# A minibinder against a Sphingomonadaceae phosphoglycerate mutase

The target is a protein from Sphingomonadaceae annotated as a phosphoglycerate mutase, and its sequence may cover just one domain. The site spans several β-strands, the target's N-terminal loop and a neighboring helical surface.

Target sequence: MREGGFPAPGEAVDEGGSRATAGLRLPRPTPRTIVTSPMAAAQQTADLLGVAAQVEPALRDIDHGDWAGRSFADIHARDPGAFARWLADPAPGVPGGETMAVLLSRVGVWMDGIDGDVLAITHPMVIRVAIGVALDLPQQALLRIDIAPLSSVTLSFNRGWRLQALRPL

Starting binder, 76 residues: MKKPKKLTLIAAPQSPRSFSGNPSRNKKNLEELAELMGAELVLKVFERMAPAGSSSPELRALRRRLERMARRQRAA

In silico complex, binder last:
Amino acid sequence: MREGGFPAPGEAVDEGGSRATAGLRLPRPTPRTIVTSPMAAAQQTADLLGVAAQVEPALRDIDHGDWAGRSFADIHARDPGAFARWLADPAPGVPGGETMAVLLSRVGVWMDGIDGDVLAITHPMVIRVAIGVALDLPQQALLRIDIAPLSSVTLSFNRGWRLQALRPL
Amino acid sequence: MKKPKKLTLIAAPQSPRSFSGNPSRNKKNLEELAELMGAELVLKVFERMAPAGSSSPELRALRRRLERMARRQRAA
Repeated sequence: MREGGFPAPGEAVDEGGSRATAGLRLPRPTPRTIVTSPMAAAQQTADLLGVAAQVEPALRDIDHGDWAGRSFADIHARDPGAFARWLADPAPGVPGGETMAVLLSRVGVWMDGIDGDVLAITHPMVIRVAIGVALDLPQQALLRIDIAPLSSVTLSFNRGWRLQALRPL
Repeated sequence: MKKPKKLTLIAAPQSPRSFSGNPSRNKKNLEELAELMGAELVLKVFERMAPAGSSSPELRALRRRLERMARRQRAA
């Protein structure tokens, strides 16, 4: 993607991302259960890390609806008011897309249903939401959590969730 | 009662031109948005994500750049 915009589900890992991923190793020991978002970039990341991951639909990126794969310039030209409103308050979501509340719910349901240790390859917004579910954070706090590419987050559950680590892979 | 479990989440890479909500990694995107929609709007969004009291040197520099853009746009 040469100009600024919203990602599409089919967007591939670019050359820089591929080089950065190829030099990395998963934390050890690696759990038996390894899952990936269905998005192309996540599945490619699993392949580059050398792991067999099952696709988990709950871990897909937030649905950007009508704006998926479109540039900022195109979105602004079509509906500058809607774009300005979304920038001011992204919680209601993009037209035709997911709200933050829907994303929190589907990730929360998934986290509640995990049995045993899991390693999941997913996306920064999904990880922010997982932290938010784990710590019962208000939605505004989630946008203050920086999730760098190829970083890892560890959440542990014992009668309740705790954020244990946030660090580069 | 649920048994203990550990969840390790890995962030797949994304294009630096994809909007991520991470302002320190999206300088070009924020500059483009400021040209399209006005730097004052982008500054309000930026303050929500990176309040001045919690900013790193990189975020402070980006904020100052957006402030300069806002001044130029008001003068035009």

Every structure and every change in binding described here was computed, and none was measured.

In the starting model, binder residues 5 to 11 formed a strand that paired with target strands on both sides. A long binder loop then ran past the target's N-terminus, and two binder helices covered target Phe72, Phe83 and Leu87. Each candidate was built on the best design so far, the incumbent, and compared with it. Swapped residues always belong to the binder, and the residues they contact belong to the target.

## The strand and the long loop

The first candidate combined Leu9 to His, Ala12 to His, Arg17 to Lys and Glu32 to Leu. Leu9 had packed against Ile127 and Ala12 against Ala42, Arg17 had lain along the target's N-terminus, and Glu32 had hydrogen-bonded to the Gly4 backbone. The candidate ranked far lower. No reliable pose emerged, so there were no new contacts to read. Burying a polar histidine at position 9 may have been costly, but no swap could be singled out.

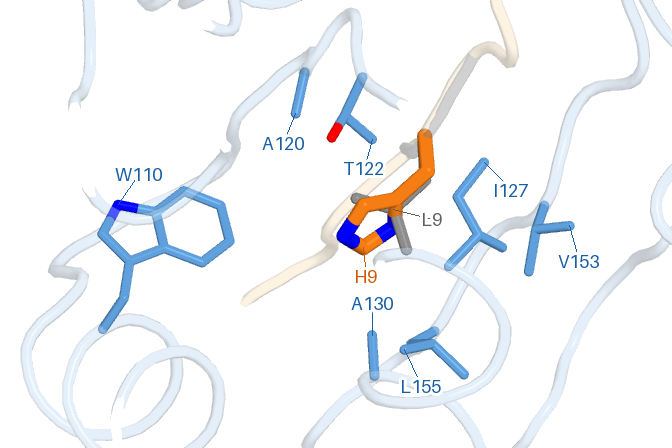
Leu9 to His near target Ala120, Ile127 and Val153, with the old side chain gray, the new one orange and target residues blue. The close-ups each come from a single predicted structure, whose polar contacts are dashed; a bond that most other predictions lack is treated as absent in the text.

Arg25 to Phe replaced a loop residue that rested on Ala148. The swap was predicted to be harmless but brought no gain, and the starting design remained the incumbent. The ring only grazed Asp146, suggesting that it found no hydrophobic surface to use.

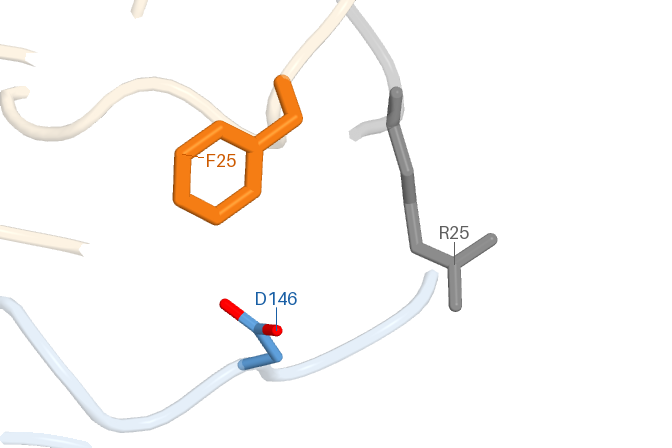
Arg25 to Phe beside target Asp146, with the old binder overlaid on the new pose.

Ala12 to Ile enlarged the residue just past the strand, which touched Ala42 and made a backbone hydrogen bond with Thr122. The ranking was essentially unchanged, and the swap was not kept. Isoleucine preserved both contacts and also reached Ala41, so there appeared to be room here but little reward for filling it.

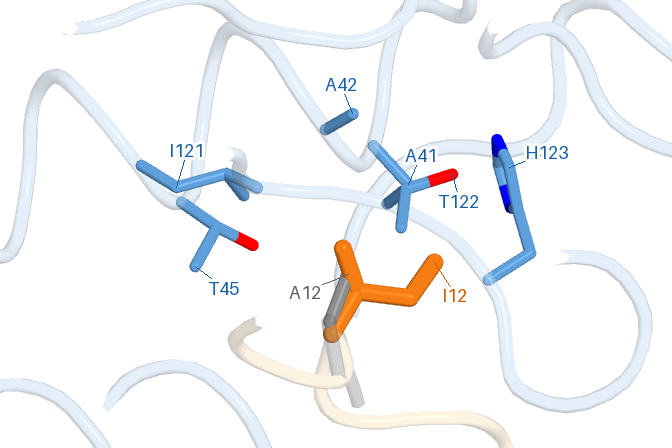
Ala12 to Ile near target Ala41, Ala42 and Thr122.

Ala12 to Pro altered the same contact with Ala42 and Thr122, and was disfavored by the calculation. The backbone now bonded with Leu150 in place of Thr122, and farther along, binder Arg17 and Phe19 lost their backbone bonds to Gly5. Proline has no amide hydrogen and restricts the chain, which probably redirected the loop.

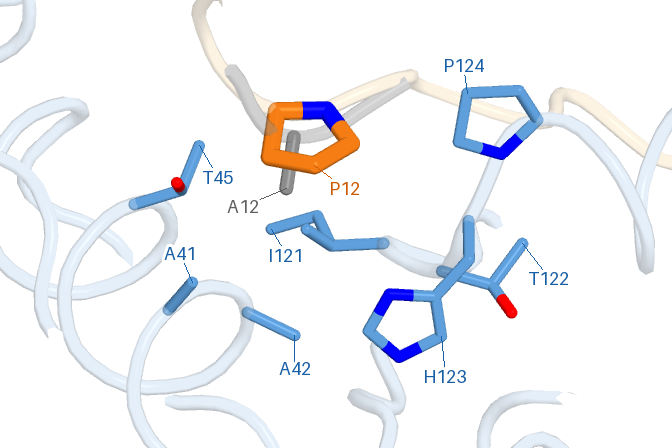
Ala12 to Pro near target Ala42, Thr122 and His123.

## The second helix, the strand and the loop

Arg48 to Trp changed a second-helix residue that hydrogen-bonded to the backbones of Leu87 and Ala88 and, through its own backbone, to Arg144. This candidate underperformed in silico. Tryptophan packed against Pro90 and Leu143 but made none of those bonds. A flexible hydrogen-bond donor seemed better suited to the exposed carbonyls at the end of this target helix.

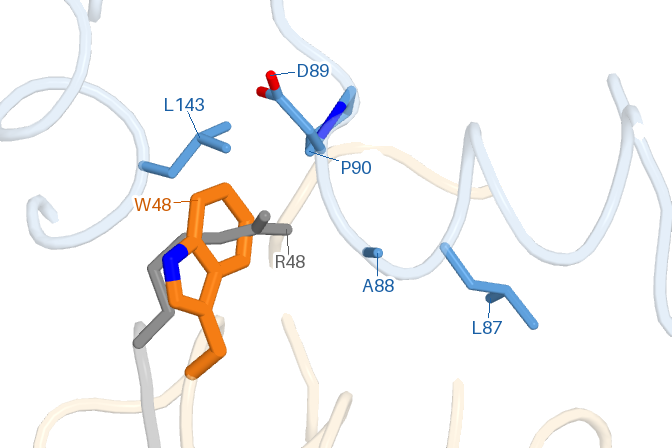
Arg48 to Trp near target Leu87, Ala88, Pro90 and Leu143.

The next candidate carried Leu7 to Phe, Leu9 to Ile, Phe19 to Ile and Arg48 to Lys. Leu7 had occupied a hydrophobic pocket lined by Trp110, Met111, Ile114, Val118, Leu155 and Trp161. Leu9 had touched Ile127, Phe19 had leaned on Phe72 and Trp86, and Arg48 had bonded to the Leu87 and Ala88 backbones. The combination ranked higher and became the incumbent, with all four swaps carried forward.

Phe7 held the pocket and its backbone bond with Leu155, though it no longer packed against that residue. Ile9 added Ala120, Ile19 added Phe6, and Lys48 kept the bond to Ala88. A closer hydrophobic fit, helped by isoleucine's preference for strands, is a plausible reason, although the credit belongs to the set.

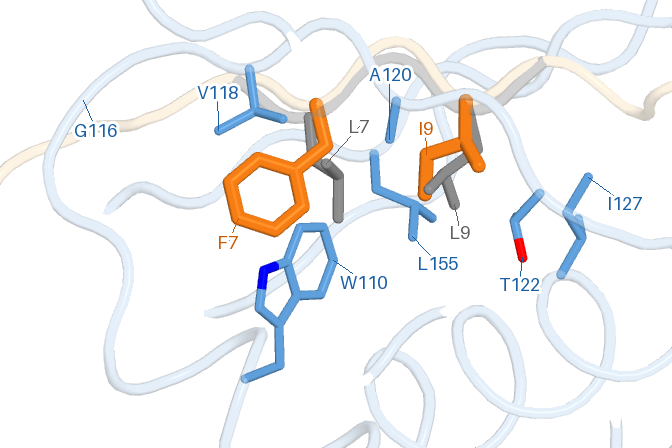
Leu7 to Phe and Leu9 to Ile among target Trp110, Val118, Ala120, Ile127 and Leu155.

Lys6 to Met, Pro13 to Asn, Ser20 to Gln and Met49 to Tyr came together. Lys6 had paired with Val118 and touched Thr154, while Pro13 had nestled among Val13, Gly17, Thr45 and Leu150. Ser20 had hydrogen-bonded to His64 and Arg128, and Met49 had touched Leu143. The set was predicted to be very harmful. Met6 reproduced the lysine's contacts, but Asn13 gave up Val13 and Gly17, Gln20 lost the serine's bonds, and Tyr49 found no stable partner. Any of these losses could have contributed.

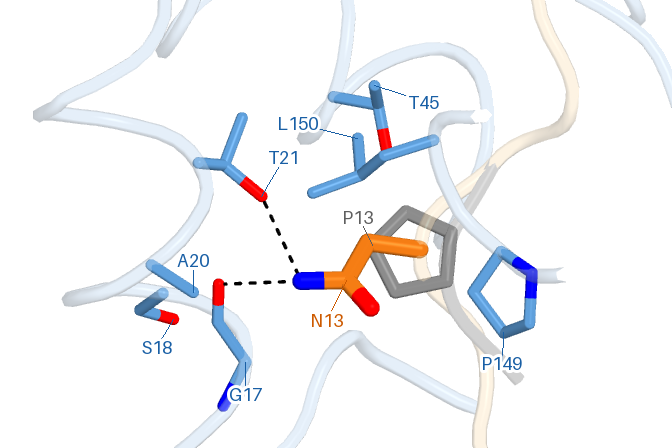
Pro13 to Asn near target Gly17, Thr45 and Leu150.

## The helical patch and the strand's end

Leu33 to Lys changed a first-helix residue that had packed against Phe72, Phe83 and Leu87 in the starting model. The calculation strongly disfavored it. Lysine made no lasting contact, the binder shifted, and binder Arg17 lost much of its hold on the target's N-terminus. The likely cause was the cost of placing a charge against a hydrophobic patch.

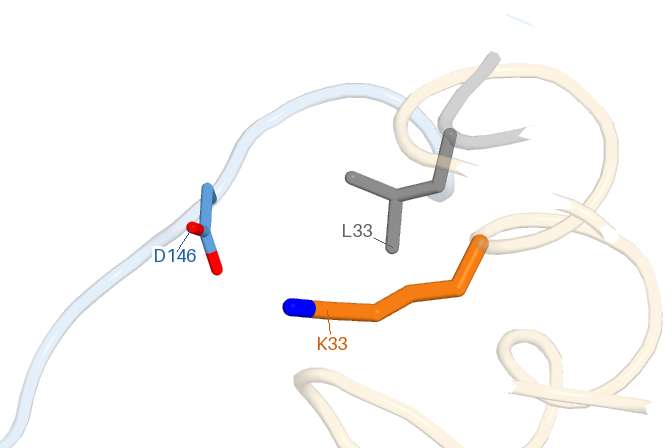
Leu33 to Lys, with the old binder overlaid on the new pose and target Asp146 drawn.

Ala11 to Leu enlarged the strand's final residue, whose contacts were backbone bonds with Leu150 and Ser151. It ranked far below the incumbent. Leucine kept those bonds and added packing against His123, Pro124, Ile127, Ile147 and Pro149, while binder Ile9 lost Ala120. The extra contacts probably reflected crowding in a space suited to a small side chain.

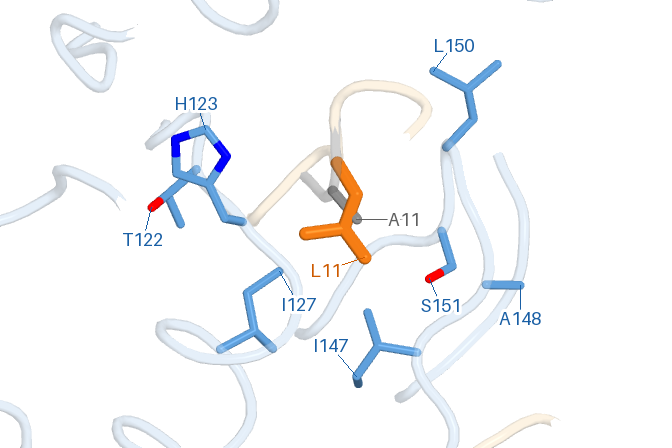
Ala11 to Leu among target His123, Ile127, Ile147 and Leu150.

## The middle of the loop and the first helix

Asn22 to Ser shortened a loop residue that only brushed Arg128 and Asp146. This candidate outperformed the incumbent in silico and replaced it. Serine itself made only faint contacts, but binder Ser20 gained a hydrogen bond to Asp61, and binder Pro23 settled against Trp86 and Pro90. The benefit therefore seemed indirect, with the smaller residue letting its neighbors seat better.

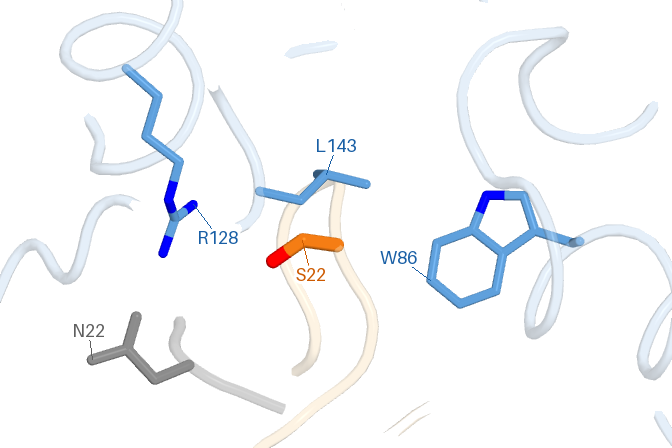
Asn22 to Ser near target Trp86, Arg128 and Leu143, with the old binder overlaid on the new pose.

Another candidate joined Ile9 to Val, Asn29 to Thr, Glu32 to Gln and Leu41 to Glu. Ile9 had touched Ala120 and Ile127, Asn29 and Glu32 had flanked Phe72, Glu32 had also bonded to Gly4, and Leu41 had rested on Ala84. It ranked much lower. Val9 and Thr29 kept their partners, Gln32 retained Gly4 but left Phe72, and Glu41 had no consistent contact. Trading a hydrophobic contact for a charge at position 41 was one possible cause, never tested alone.

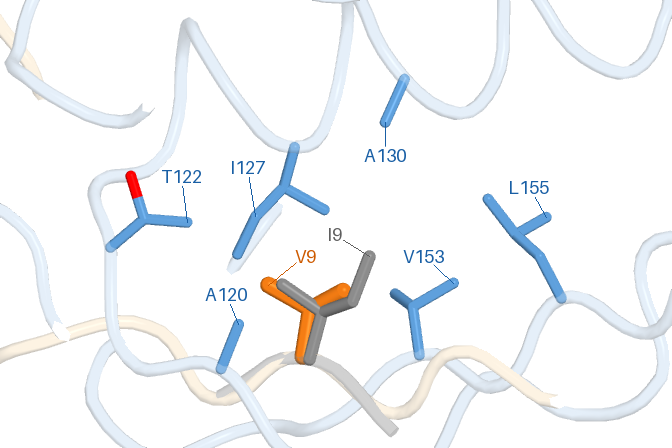
Ile9 to Val near target Ala120, Thr122 and Ile127.

Phe7 to Tyr was then combined with Arg17 to Trp, Ile19 to Val and Arg25 to Glu. Phe7 had filled the Trp110 pocket, Arg17 had contacted Met1 through Gly5, and Ile19 had touched Phe6, Phe72 and Trp86. Arg25 by now formed a salt bridge with Asp146. The candidate underperformed by a wide margin in silico.

Tyr7 added hydrogen bonds to the Met111 and Ile114 backbones, Val19 kept its contacts, and Glu25 paired with Arg128. Trp17, however, held only Glu3 and Gly5, and binder Ser20 and Pro23 lost Asp61 and Trp86. The loosened loop may have outweighed the new polar bonds.

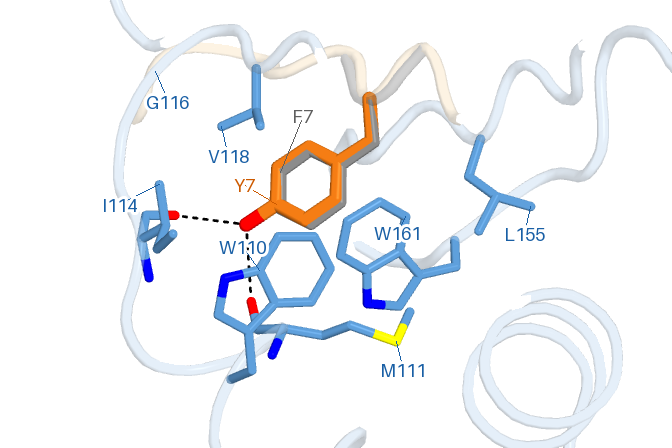
Phe7 to Tyr among target Trp110, Met111, Ile114 and Trp161.

## Around target Phe72 and the Trp110 pocket

Asn29 to His changed a first-helix residue that lay against Phe72. On its own, the swap was predicted to be severely harmful. Histidine still touched Phe72, so the local contact did not explain the drop. Binder Arg17 lost Met1 and Gly4, and binder Ser20 lost Asp61, hinting that the ring disturbed the nearby loop.

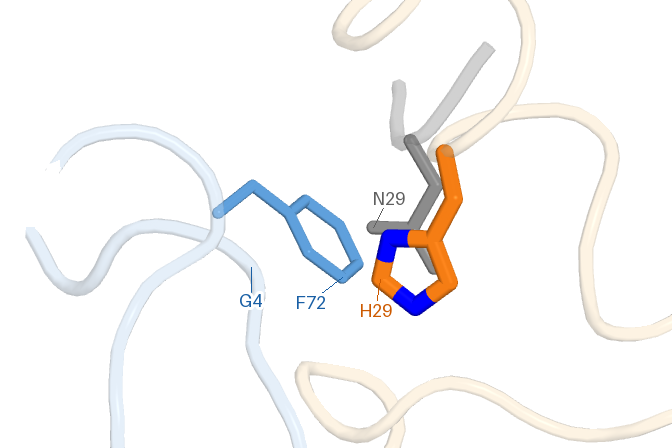
Asn29 to His near target Gly4 and Phe72.

Glu32 to Thr shortened the side chain that reached both the Gly4 backbone and Phe72. The candidate ranked lower. Threonine lost the hydrogen bond and scarcely met Phe72, while binder Ser20 and Pro23 let go of Asp61, Trp86 and Pro90. It was probably too short to bridge these two parts of the target.

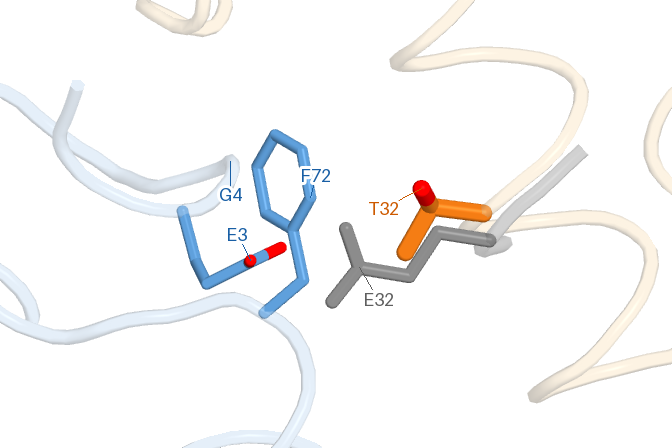
Glu32 to Thr near target Glu3, Gly4 and Phe72.

Lys6 to Met, Phe7 to Tyr, Asn29 to His and Leu33 to Met formed one candidate. The old residues had touched, respectively, Thr154, the Trp110 pocket, Phe72, and both Phe72 and Phe83. The calculation disfavored the set. Met6 and His29 kept their contacts, Tyr7 again bonded to the pocket's backbone, and Met33 also reached Leu87, but binder Ser20 lost Asp61. The drop was milder than with His29 alone, so the other swaps may have partly compensated.

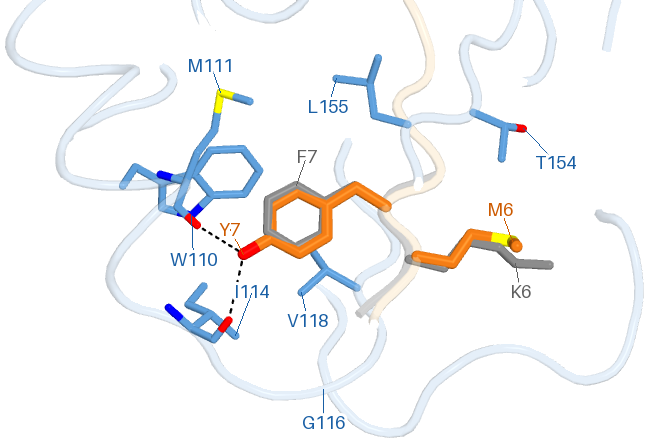
Phe7 to Tyr and Lys6 to Met near target Trp110, Met111, Ile114 and Thr154.

Phe7 to Leu came with Ile10 to Val, Ala12 to Gly and Gly21 to Pro. Phe7 had sat in its pocket, Ile10 had packed against Leu119 and Leu169, Ala12 had met Ala42 and Thr122, and Gly21 had lightly touched a surface including His64 and Trp86. This candidate ranked far lower.

Leu7 restored its original contacts, Val10 lost Leu119, and Pro21 pressed against Arg128 and Leu143. Gly12, like Pro12 earlier, bonded with Leu150 in place of Thr122, and binder Arg17 lost several contacts. Changing backbone flexibility at two loop positions may have displaced the loop, though neither change was isolated.

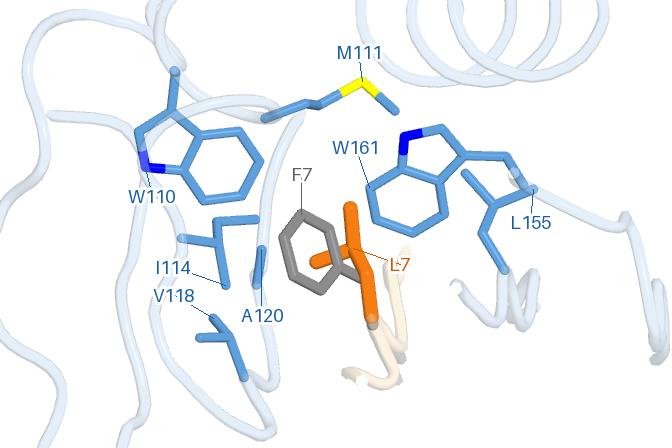
Phe7 to Leu among target Trp110, Met111, Val118, Leu155 and Trp161.

## The design and its site

The best design carried Leu7 to Phe, Leu9 to Ile, Phe19 to Ile, Asn22 to Ser and Arg48 to Lys. It ranked higher than the start, and its interface was predicted with confidence.

Final binder: MKKPKKFTIIAAPQSPRSISGSPSRNKKNLEELAELMGAELVLKVFEKMAPAGSSSPELRALRRRLERMARRQRAA

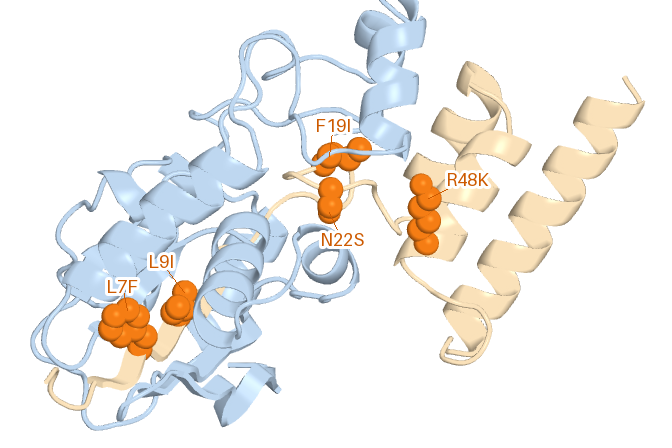
The whole final complex, with the target pale blue, the binder pale orange and the side chains that differ from the start as orange spheres.

The predictions favor a binder strand paired with target Val118 to Thr122 on one side and Leu150 to Phe157 on the other. They favor hydrophobic side chains at binder positions 7, 9 and 10, with Phe7 and Ile9 supported only as part of a group. Position 11 did best with alanine. Position 12 accepted alanine or isoleucine, both of which kept the backbone bond to target Thr122.

In the binder's loop, the calculation favors a small serine at 22, and the best design kept Arg17 along the target's N-terminus, hydrophobic Ile19 by target Phe72 and Trp86, and Ser20 and Pro23 seated beside them. On the helices, it favors hydrophobic Leu33 against target Phe72 and Phe83, asparagine at 29, the long polar reach of Glu32, and arginine or lysine at 48.

The swaps predicted to be harmful on their own mark what to avoid: bulk at 11, proline at 12, histidine at 29, short threonine at 32, a positive charge at 33 and tryptophan at 48. Added contacts alone were a poor guide, and many lower-ranked candidates shared a loosened binder loop, even when the swap lay elsewhere.